# Side-chain replacements in a minibinder against a bacterial toxin

The binder covers a stretch of β-sheet on a toxin from the Terrabacteria group, together with the adjoining loops and parts of nearby helices. This surface mixes small, aliphatic and aromatic residues with aspartates and glutamates. The structures and all effects on binding described here are computed, not measured.

Target sequence: MEIFGSARKHGIADLDIAHAVDHAMAAGEQDDGKVVYLGPDRAGNMLEVVSVLRDDGTEIVIHAMWMRRIYETYLPDKGDTDG

Starting minibinder, 94 residues: SYLMAAAEEGMRAYGVPPAEIEATKRRLRRGEAVIIQDLKVRLRDPDGREYDLRILRIRADARERIVTLILFLYRVDSPEFRIVPPIRIRVPPN

A model of the two together, with the target as the first chain:
């Protein structure tokens, strides 16, 4: 996993980005070949992380910030992890 | 081990070709997360919604004894992208 400078502009540390991806609570593919992860940083704050996938399977993180409230509907509810 | 058996079962269930499974297991044993692309699987949820599965991310954590599969679903009948929880497979101790 590589992290571009554009992913750091909101002040999210590289280790917190990696933590959010590794512990993602939800993920999906966007129409433009980008993938989105919703997951916690090391302190438990929810992040939205966007990556582009290269043909060789290399993942490039291009965006990371605190998860916007509009994404809360994609997270599993208490006792409902399948959504 | 139970961990690699769970990883293999998960990859097979989601249409990963057998030759790619063995190469992926070697990378998983090294602690790598592996992204598998170009899958051609159509899935249907219990509500009858259809999804294309083209990208799978898999990781095996030997310390936590968990295989994690992220299914990057593309919804066939809607412009909205689909964000779903990972599949987590916990295995017993070795």
């Amino acid at each position: 996993m590589e992290i571009f400078g554009s992913a750091r502009k909101h002040g999210i540390a590289d280790l917190d980005i990696a933590h959010a991806v590794d512990h993602a609570m939800a993920a999906g593919e966007q129409d433009d070949g980008k993938v989105v992860y919703l997951g916690p940083d090391r302190a438990g704050n929810m992040l939205e992380v966007v990556s582009v996938l290269r043909d060789d399977g290399t993942e490039i993180v291009i965006h990371a910030m605190w998860m916007r409230r509009i994404y809360e509907t994609y997270l599993p509810d208490k006792g409902d992890t399948d959504g | 081990s139970y961990l690699m058996a769970a990883a293999e079962e998960g990859m097979r269930a989601y249409g990963v070709p057998p030759a790619e499974i063995e190469a992926t297991k070697r990378r998983l044993r090294r602690g790598e997360a592996v992204i598998i692309q170009d899958l051609k699987v159509r899935l249907r949820d219990p509500d009858g919604r259809e999804y294309d599965l083209r990208i799978l991310r898999i990781r095996a954590d030997a310390r936590e004894r968990i295989v994690t599969l992220i299914l990057f679903l593309y919804r066939v009948d809607s412009p909205e992208f689909r964000i779903v929880p990972p599949i987590r497979i916990r295995v017993p101790p070795n």

Each variant carries one replacement in the binder and is compared with the baseline, the best design up to that point.

## p.Ile83Phe

Binder Ile83 sits in a loop, against target Ala26, Ala27, Tyr71 and Tyr74. The p.Ile83Phe form is predicted to perform better than the baseline. Phenylalanine keeps those partners and also reaches target Val36 and Leu38, although binder Arg57 loses its salt bridge to target Glu59. The ring probably fills this hydrophobic patch more completely, and it is carried forward.

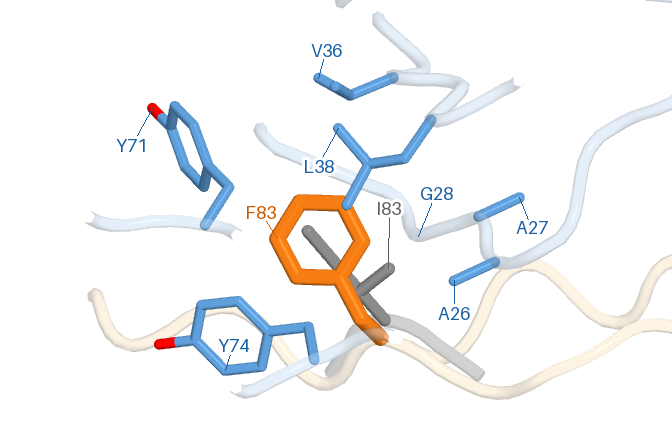
The p.Ile83Phe site near target Ala26, Ala27, Val36, Leu38, Tyr71 and Tyr74, with the old side chain gray, the new one orange and target residues blue. Throughout, dashed lines are the polar contacts of just the one model drawn; the text counts only contacts that most of the models share.

## p.Pro85Gly

In the same loop, Pro85 only grazes target Met25, Ala26 and Pro76. If we introduce p.Pro85Gly, we expect much looser binding. No reliable bound arrangement emerges. Such light contacts hardly explain the loss; perhaps proline's restricted backbone holds the loop in a shape that flexible glycine cannot maintain.

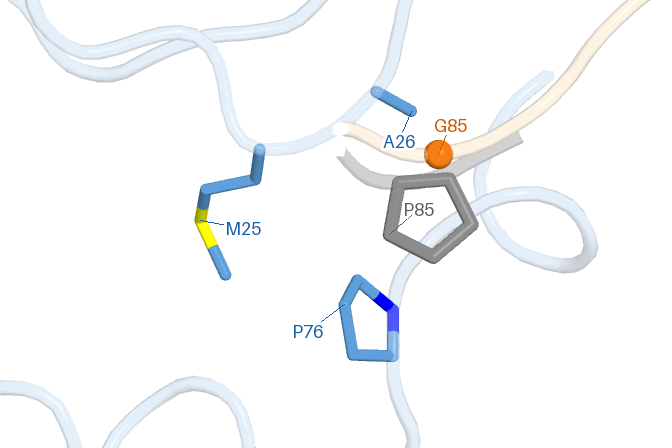
The p.Pro85Gly site with target Met25, Ala26 and Pro76.

## p.Phe72Leu

Phe72, on the binder's fourth strand, lies across target Ala27, Gly28, Glu29, Val35 and Tyr37. The sequence containing p.Phe72Leu is modelled to bind far more loosely. Leucine retains only Ala27 and Val35, and the return of the binder Arg57 salt bridge does not compensate. A branched side chain seems a poor substitute for a flat ring over the target's small alanine and glycine.

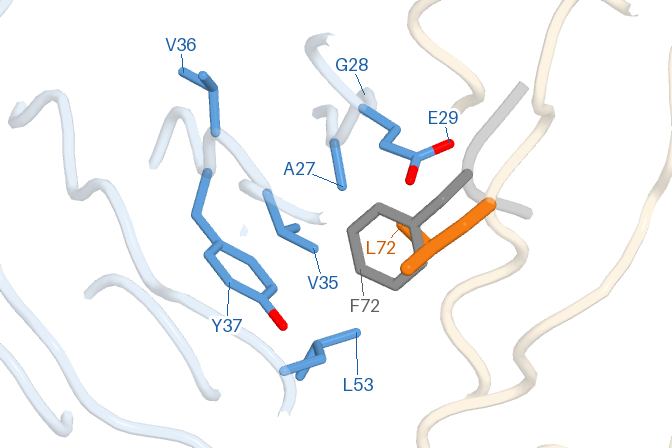
The p.Phe72Leu site with target Ala27, Gly28, Glu29, Val35 and Tyr37.

## p.Phe72Ser

Here the same ring, spanning the target from Ala27 to Val35 and Tyr37, gives way to a small polar residue. For p.Phe72Ser, the prediction is weakened binding relative to the baseline. Serine finds no lasting partner, and the binder shifts, bringing its Leu56 against target Gly28, Glu29 and Val35. That rearrangement may partly cover the vacated surface, which could explain why the penalty is milder than with leucine.

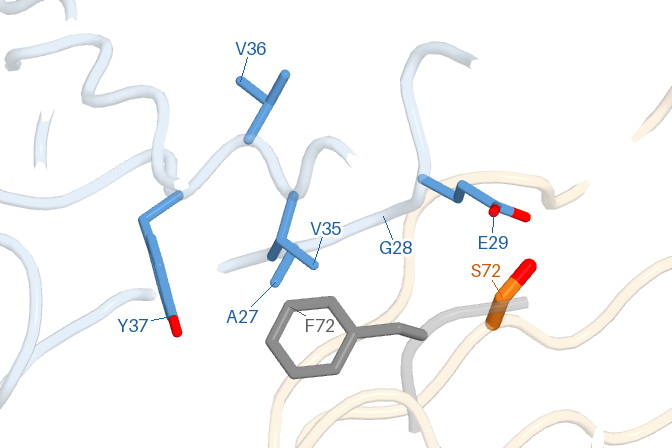
The p.Phe72Ser site with target Ala27, Gly28, Glu29, Val35 and Tyr37.

## p.Arg54His

Binder Arg54, on the third strand, forms a salt bridge with target Glu29. Against the toxin, the p.Arg54His form is predicted to perform far worse than the baseline. The binder can no longer be placed with confidence. Histidine is shorter and mostly neutral, so it probably lacks both the reach and the charge for this carboxylate.

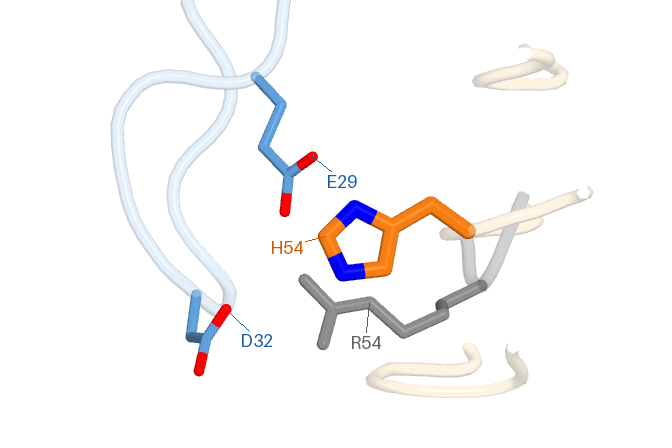
The p.Arg54His site with target Glu29 and Asp32.

## p.Arg82Val

Binder loop residue Arg82 brushes target Ala27 and Gly28. With p.Arg82Val, we expect tighter binding. Valine itself only skims those residues and Glu29, but elsewhere binder Arg57 and Arg59 gain salt bridges to target Glu59 and Asp22 respectively, and binder Ile70 meets target Ala27. The benefit looks indirect, possibly because β-branched valine favors an extended backbone that seats the binder better. This variant becomes the baseline.

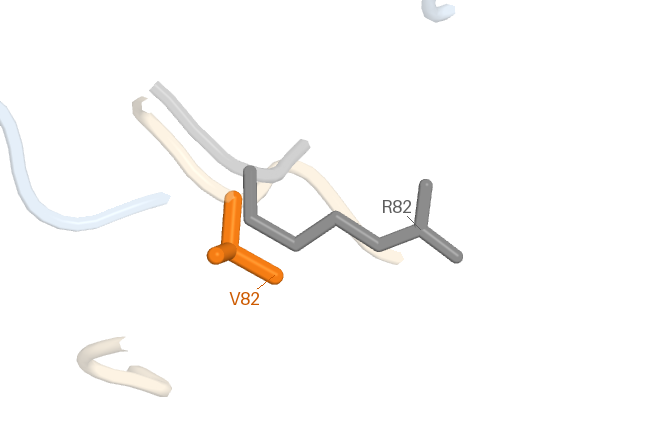
The p.Arg82Val site, with no target residue near enough to draw.

## p.Tyr74Arg

In the current baseline, the binder's Tyr74, on the fourth strand, makes only marginal contact with target Glu29. The sequence containing p.Tyr74Arg is computed to bind more tightly. Arginine lies against Glu29 and forms salt bridges with it and with target Asp32. A positive charge likely suits this acidic stretch better than a neutral ring, and the replacement is kept.

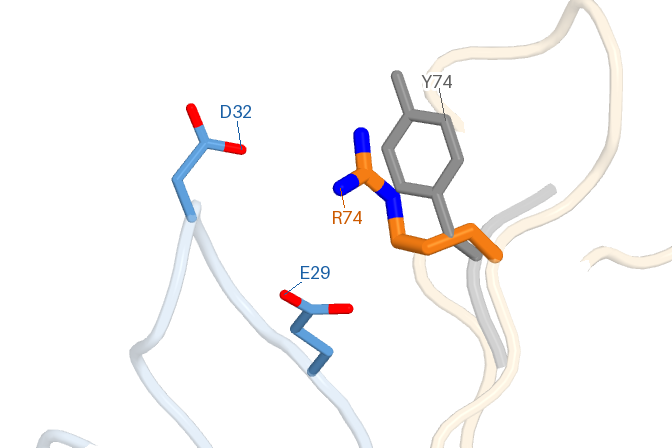
The p.Tyr74Arg site with target Glu29 and Asp32.

## p.Arg74Trp

The new Arg74, paired with target Glu29 and Asp32, is now exchanged for a large aromatic. For p.Arg74Trp, predicted binding is weakened. Tryptophan rests on target Asp31, and binder Phe81 reaches Glu29, but the salt bridges from position 74 are gone. Bulk apparently cannot make up for charge here, so arginine stays.

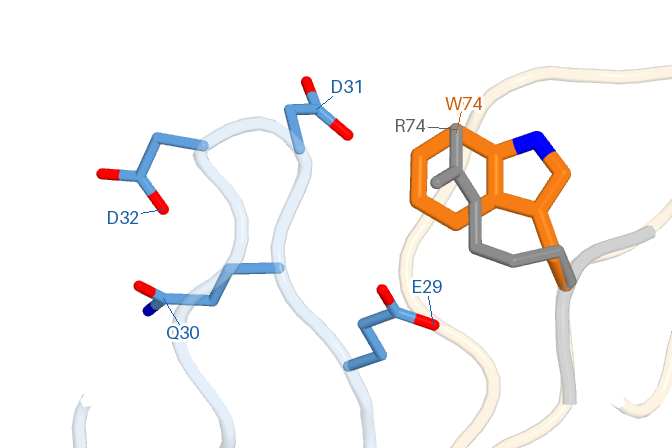
The p.Arg74Trp site with target Glu29, Gln30, Asp31 and Asp32.

## p.Ile55Tyr

Ile55, on the binder's third strand, leans on target Leu53. The p.Ile55Tyr form is predicted to outperform the baseline. Tyrosine keeps Leu53, extends to target Glu29 and Val35, and hydrogen-bonds to Glu29 and the Gly33 backbone. Elsewhere, binder Arg27 and Ile35 gain hydrogen bonds to the target backbone at Asp56 and Gly57 respectively. A ring tipped with a hydroxyl seems well matched to this border between nonpolar and polar surface, and it joins the baseline.

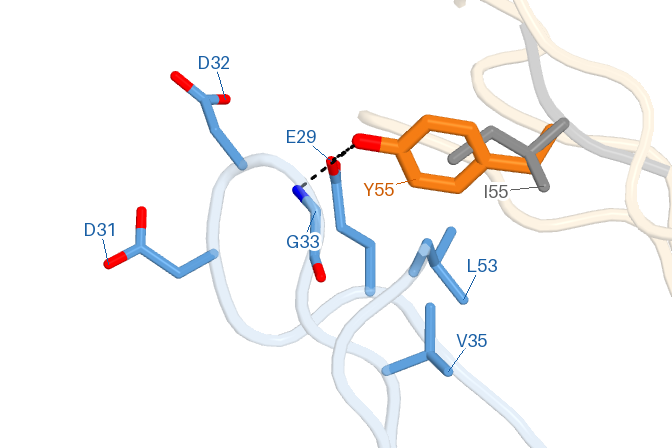
The p.Ile55Tyr site with target Glu29, Gly33, Val35 and Leu53.

## p.Val34Gln

Val34, on the binder's first strand, scarcely reaches target Gly57. If we introduce p.Val34Gln, we expect binding to hold about steady. Glutamine settles against Gly57 and hydrogen-bonds to the backbone of target Asp56. The new bond may only repay the cost of desolvating and ordering a flexible side chain. Valine is retained.

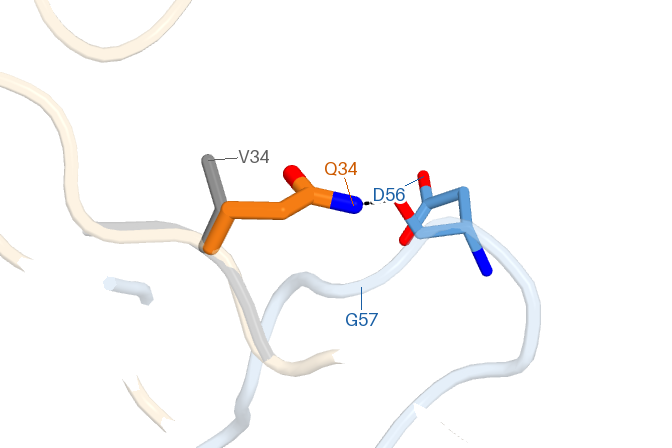
The p.Val34Gln site with target Asp56 and Gly57.

## p.Phe72Ala

Binder Phe72 now covers target Ala27, Gly28, Val35 and Tyr37. The sequence containing p.Phe72Ala is modelled to bind much more loosely. Alanine makes only a glancing contact with Val35, and the hydrogen bonds to target Asp56 and Gly57 disappear. As with leucine and serine, the likely problem is the loss of the broad aromatic face.

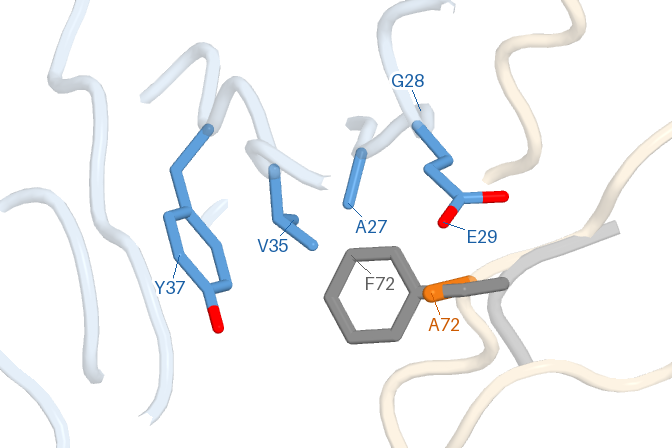
The p.Phe72Ala site with target Ala27, Gly28, Val35 and Tyr37.

## p.Phe81Asn

Binder loop residue Phe81 rests against target Gln30. For p.Phe81Asn, the prediction is essentially unchanged binding. Asparagine lightly touches target Glu29, Gln30 and Tyr74. A ring lying on a polar side chain presumably contributes little, so removing it costs little. The baseline keeps Phe81.

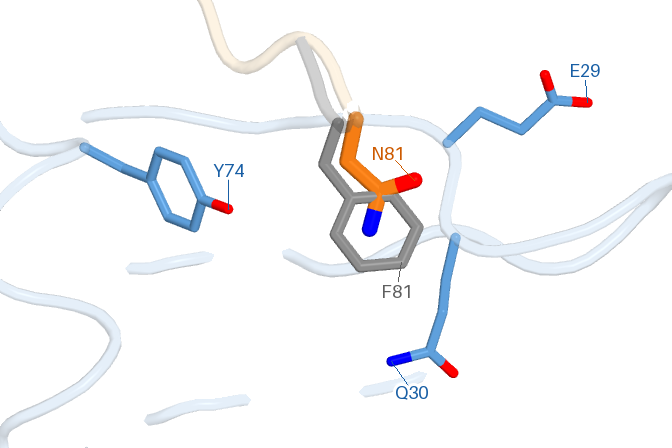
The p.Phe81Asn site with target Glu29, Gln30 and Tyr74.

## p.Arg57Tyr

Arg57, on the binder's third strand, lies against target Tyr37, hydrogen-bonds to it and forms a salt bridge with target Glu59. The p.Arg57Tyr form is predicted to fare far worse than the baseline. There is no dependable complex to inspect. Tyrosine cannot supply the charge, and its rigid ring may fit poorly where arginine can bend.

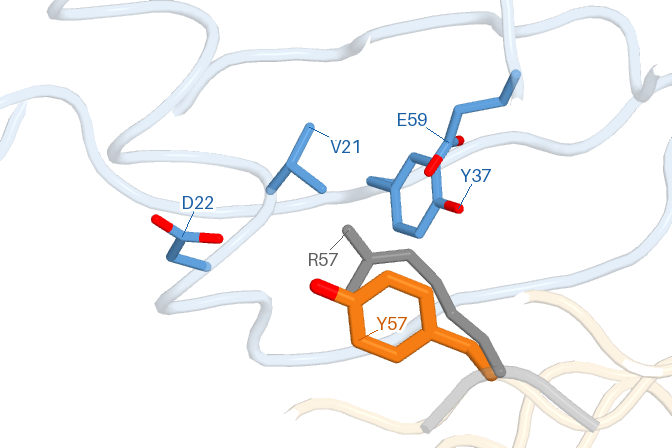
The p.Arg57Tyr variant laid onto the baseline's pose, with target Val21, Asp22, Tyr37 and Glu59.

## p.Tyr55Glu

Binder Tyr55 contacts target Val35 and Leu53 while hydrogen-bonding to Glu29 and the Gly33 backbone. With p.Tyr55Glu, we expect far looser binding. Glutamate keeps just a faint contact with Leu53, and the hydrogen bonds to target Asp56 and Gly57 are lost too. Repulsion from the nearby target carboxylates probably compounds the loss of the ring.

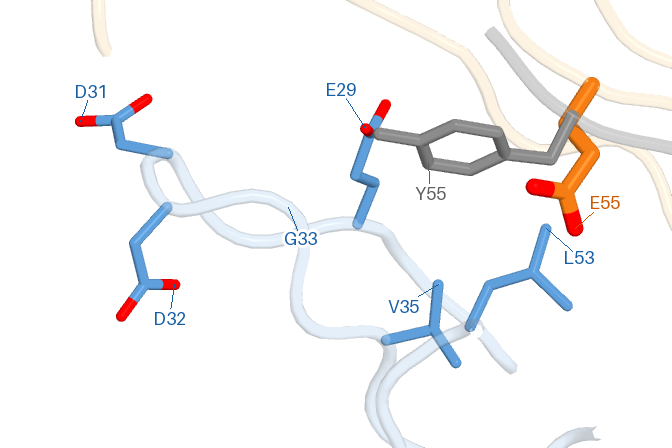
The p.Tyr55Glu site with target Glu29, Asp31, Asp32, Gly33, Val35 and Leu53.

## p.Val84Ile

Binder loop residue Val84 shares a main-chain hydrogen bond with target Ala27. The sequence containing p.Val84Ile is computed to bind about as tightly as the baseline. Isoleucine preserves that bond, which involves no side-chain atoms and so is probably indifferent to an extra carbon. Valine remains.

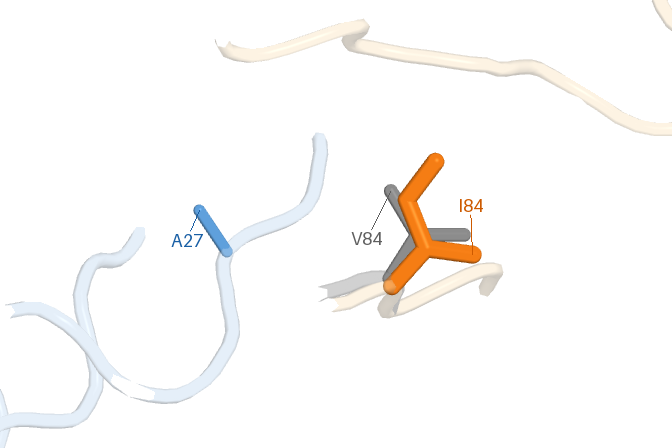
The p.Val84Ile site with target Ala27.

## p.Gln37Tyr

Gln37, in a binder loop, touches target Leu53 and hydrogen-bonds to the backbone of target Arg54. For p.Gln37Tyr, modelled binding is weakened. The tyrosine lies on target Asp55 instead, and binder Arg27 and Ile35 lose their hold on target Asp56 and Gly57. The ring likely cannot reproduce the amide's geometry and disturbs its neighbors, so glutamine stays.

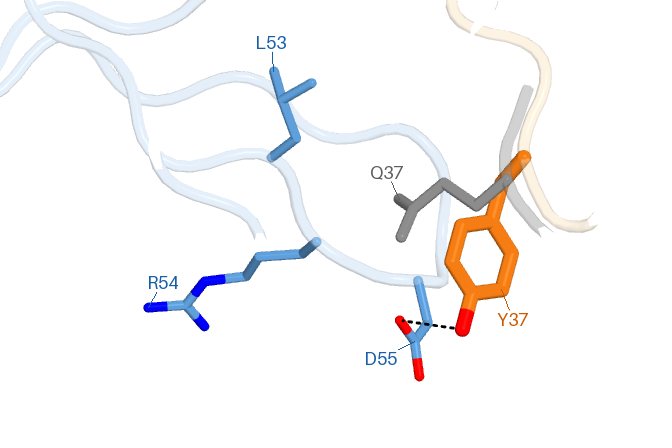
The p.Gln37Tyr site with target Leu53, Arg54 and Asp55.

## p.Arg57Glu

This replacement reverses the charge of binder Arg57, the partner of target Tyr37 and Glu59. Against the toxin, the p.Arg57Glu form is predicted to perform much worse than the baseline. Its placement on the target is uncertain, but a carboxylate would plausibly be repelled by target Glu59 and Asp22. Together with the tyrosine variant, this suggests that the site needs arginine's positive charge, its long flexible shape, or both.

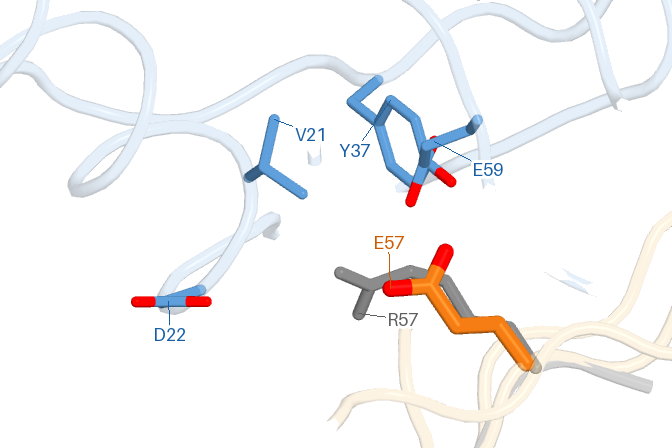
The p.Arg57Glu variant laid onto the baseline's pose, with target Val21, Asp22, Tyr37 and Glu59.

## p.Ile55Tyr + p.Tyr74Arg + p.Arg82Val + p.Ile83Phe

The best design combines these four replacements. It is predicted to bind far better than the starting minibinder, and its interface is modelled with confidence.

Final sequence: SYLMAAAEEGMRAYGVPPAEIEATKRRLRRGEAVIIQDLKVRLRDPDGREYDLRYLRIRADARERIVTLILFLRRVDSPEFVFVPPIRIRVPPN

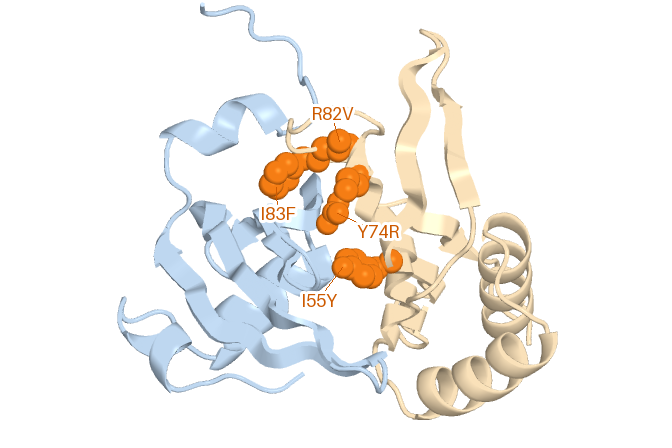
The whole final complex, with the target pale blue, the binder pale orange and side chains that differ from the start as orange spheres.

## What this target wants from a binder

The predictions favor aromatic side chains over the target's nonpolar surface: binder Phe72 across Ala27, Gly28, Val35 and Tyr37, binder Phe83 toward Val36, Leu38, Tyr71 and Tyr74, and binder Tyr55 where Val35 and Leu53 meet polar groups. Around these they favor positive charge, with binder Arg54 and Arg74 facing target Glu29 and Asp32, and binder Arg57 facing target Glu59.

In supporting roles, they favor binder Gln37 for its hydrogen bond to the target backbone, and Val82 and Pro85, probably for loop shape. Binder positions 34, 81 and 84 tolerate the one replacement tried at each.

The predictions argue against shrinking Phe72, giving up the arginine at 54, 57 or 74, placing glutamate at 55 or 57, putting a bulky ring at 37, and exchanging Pro85 for glycine.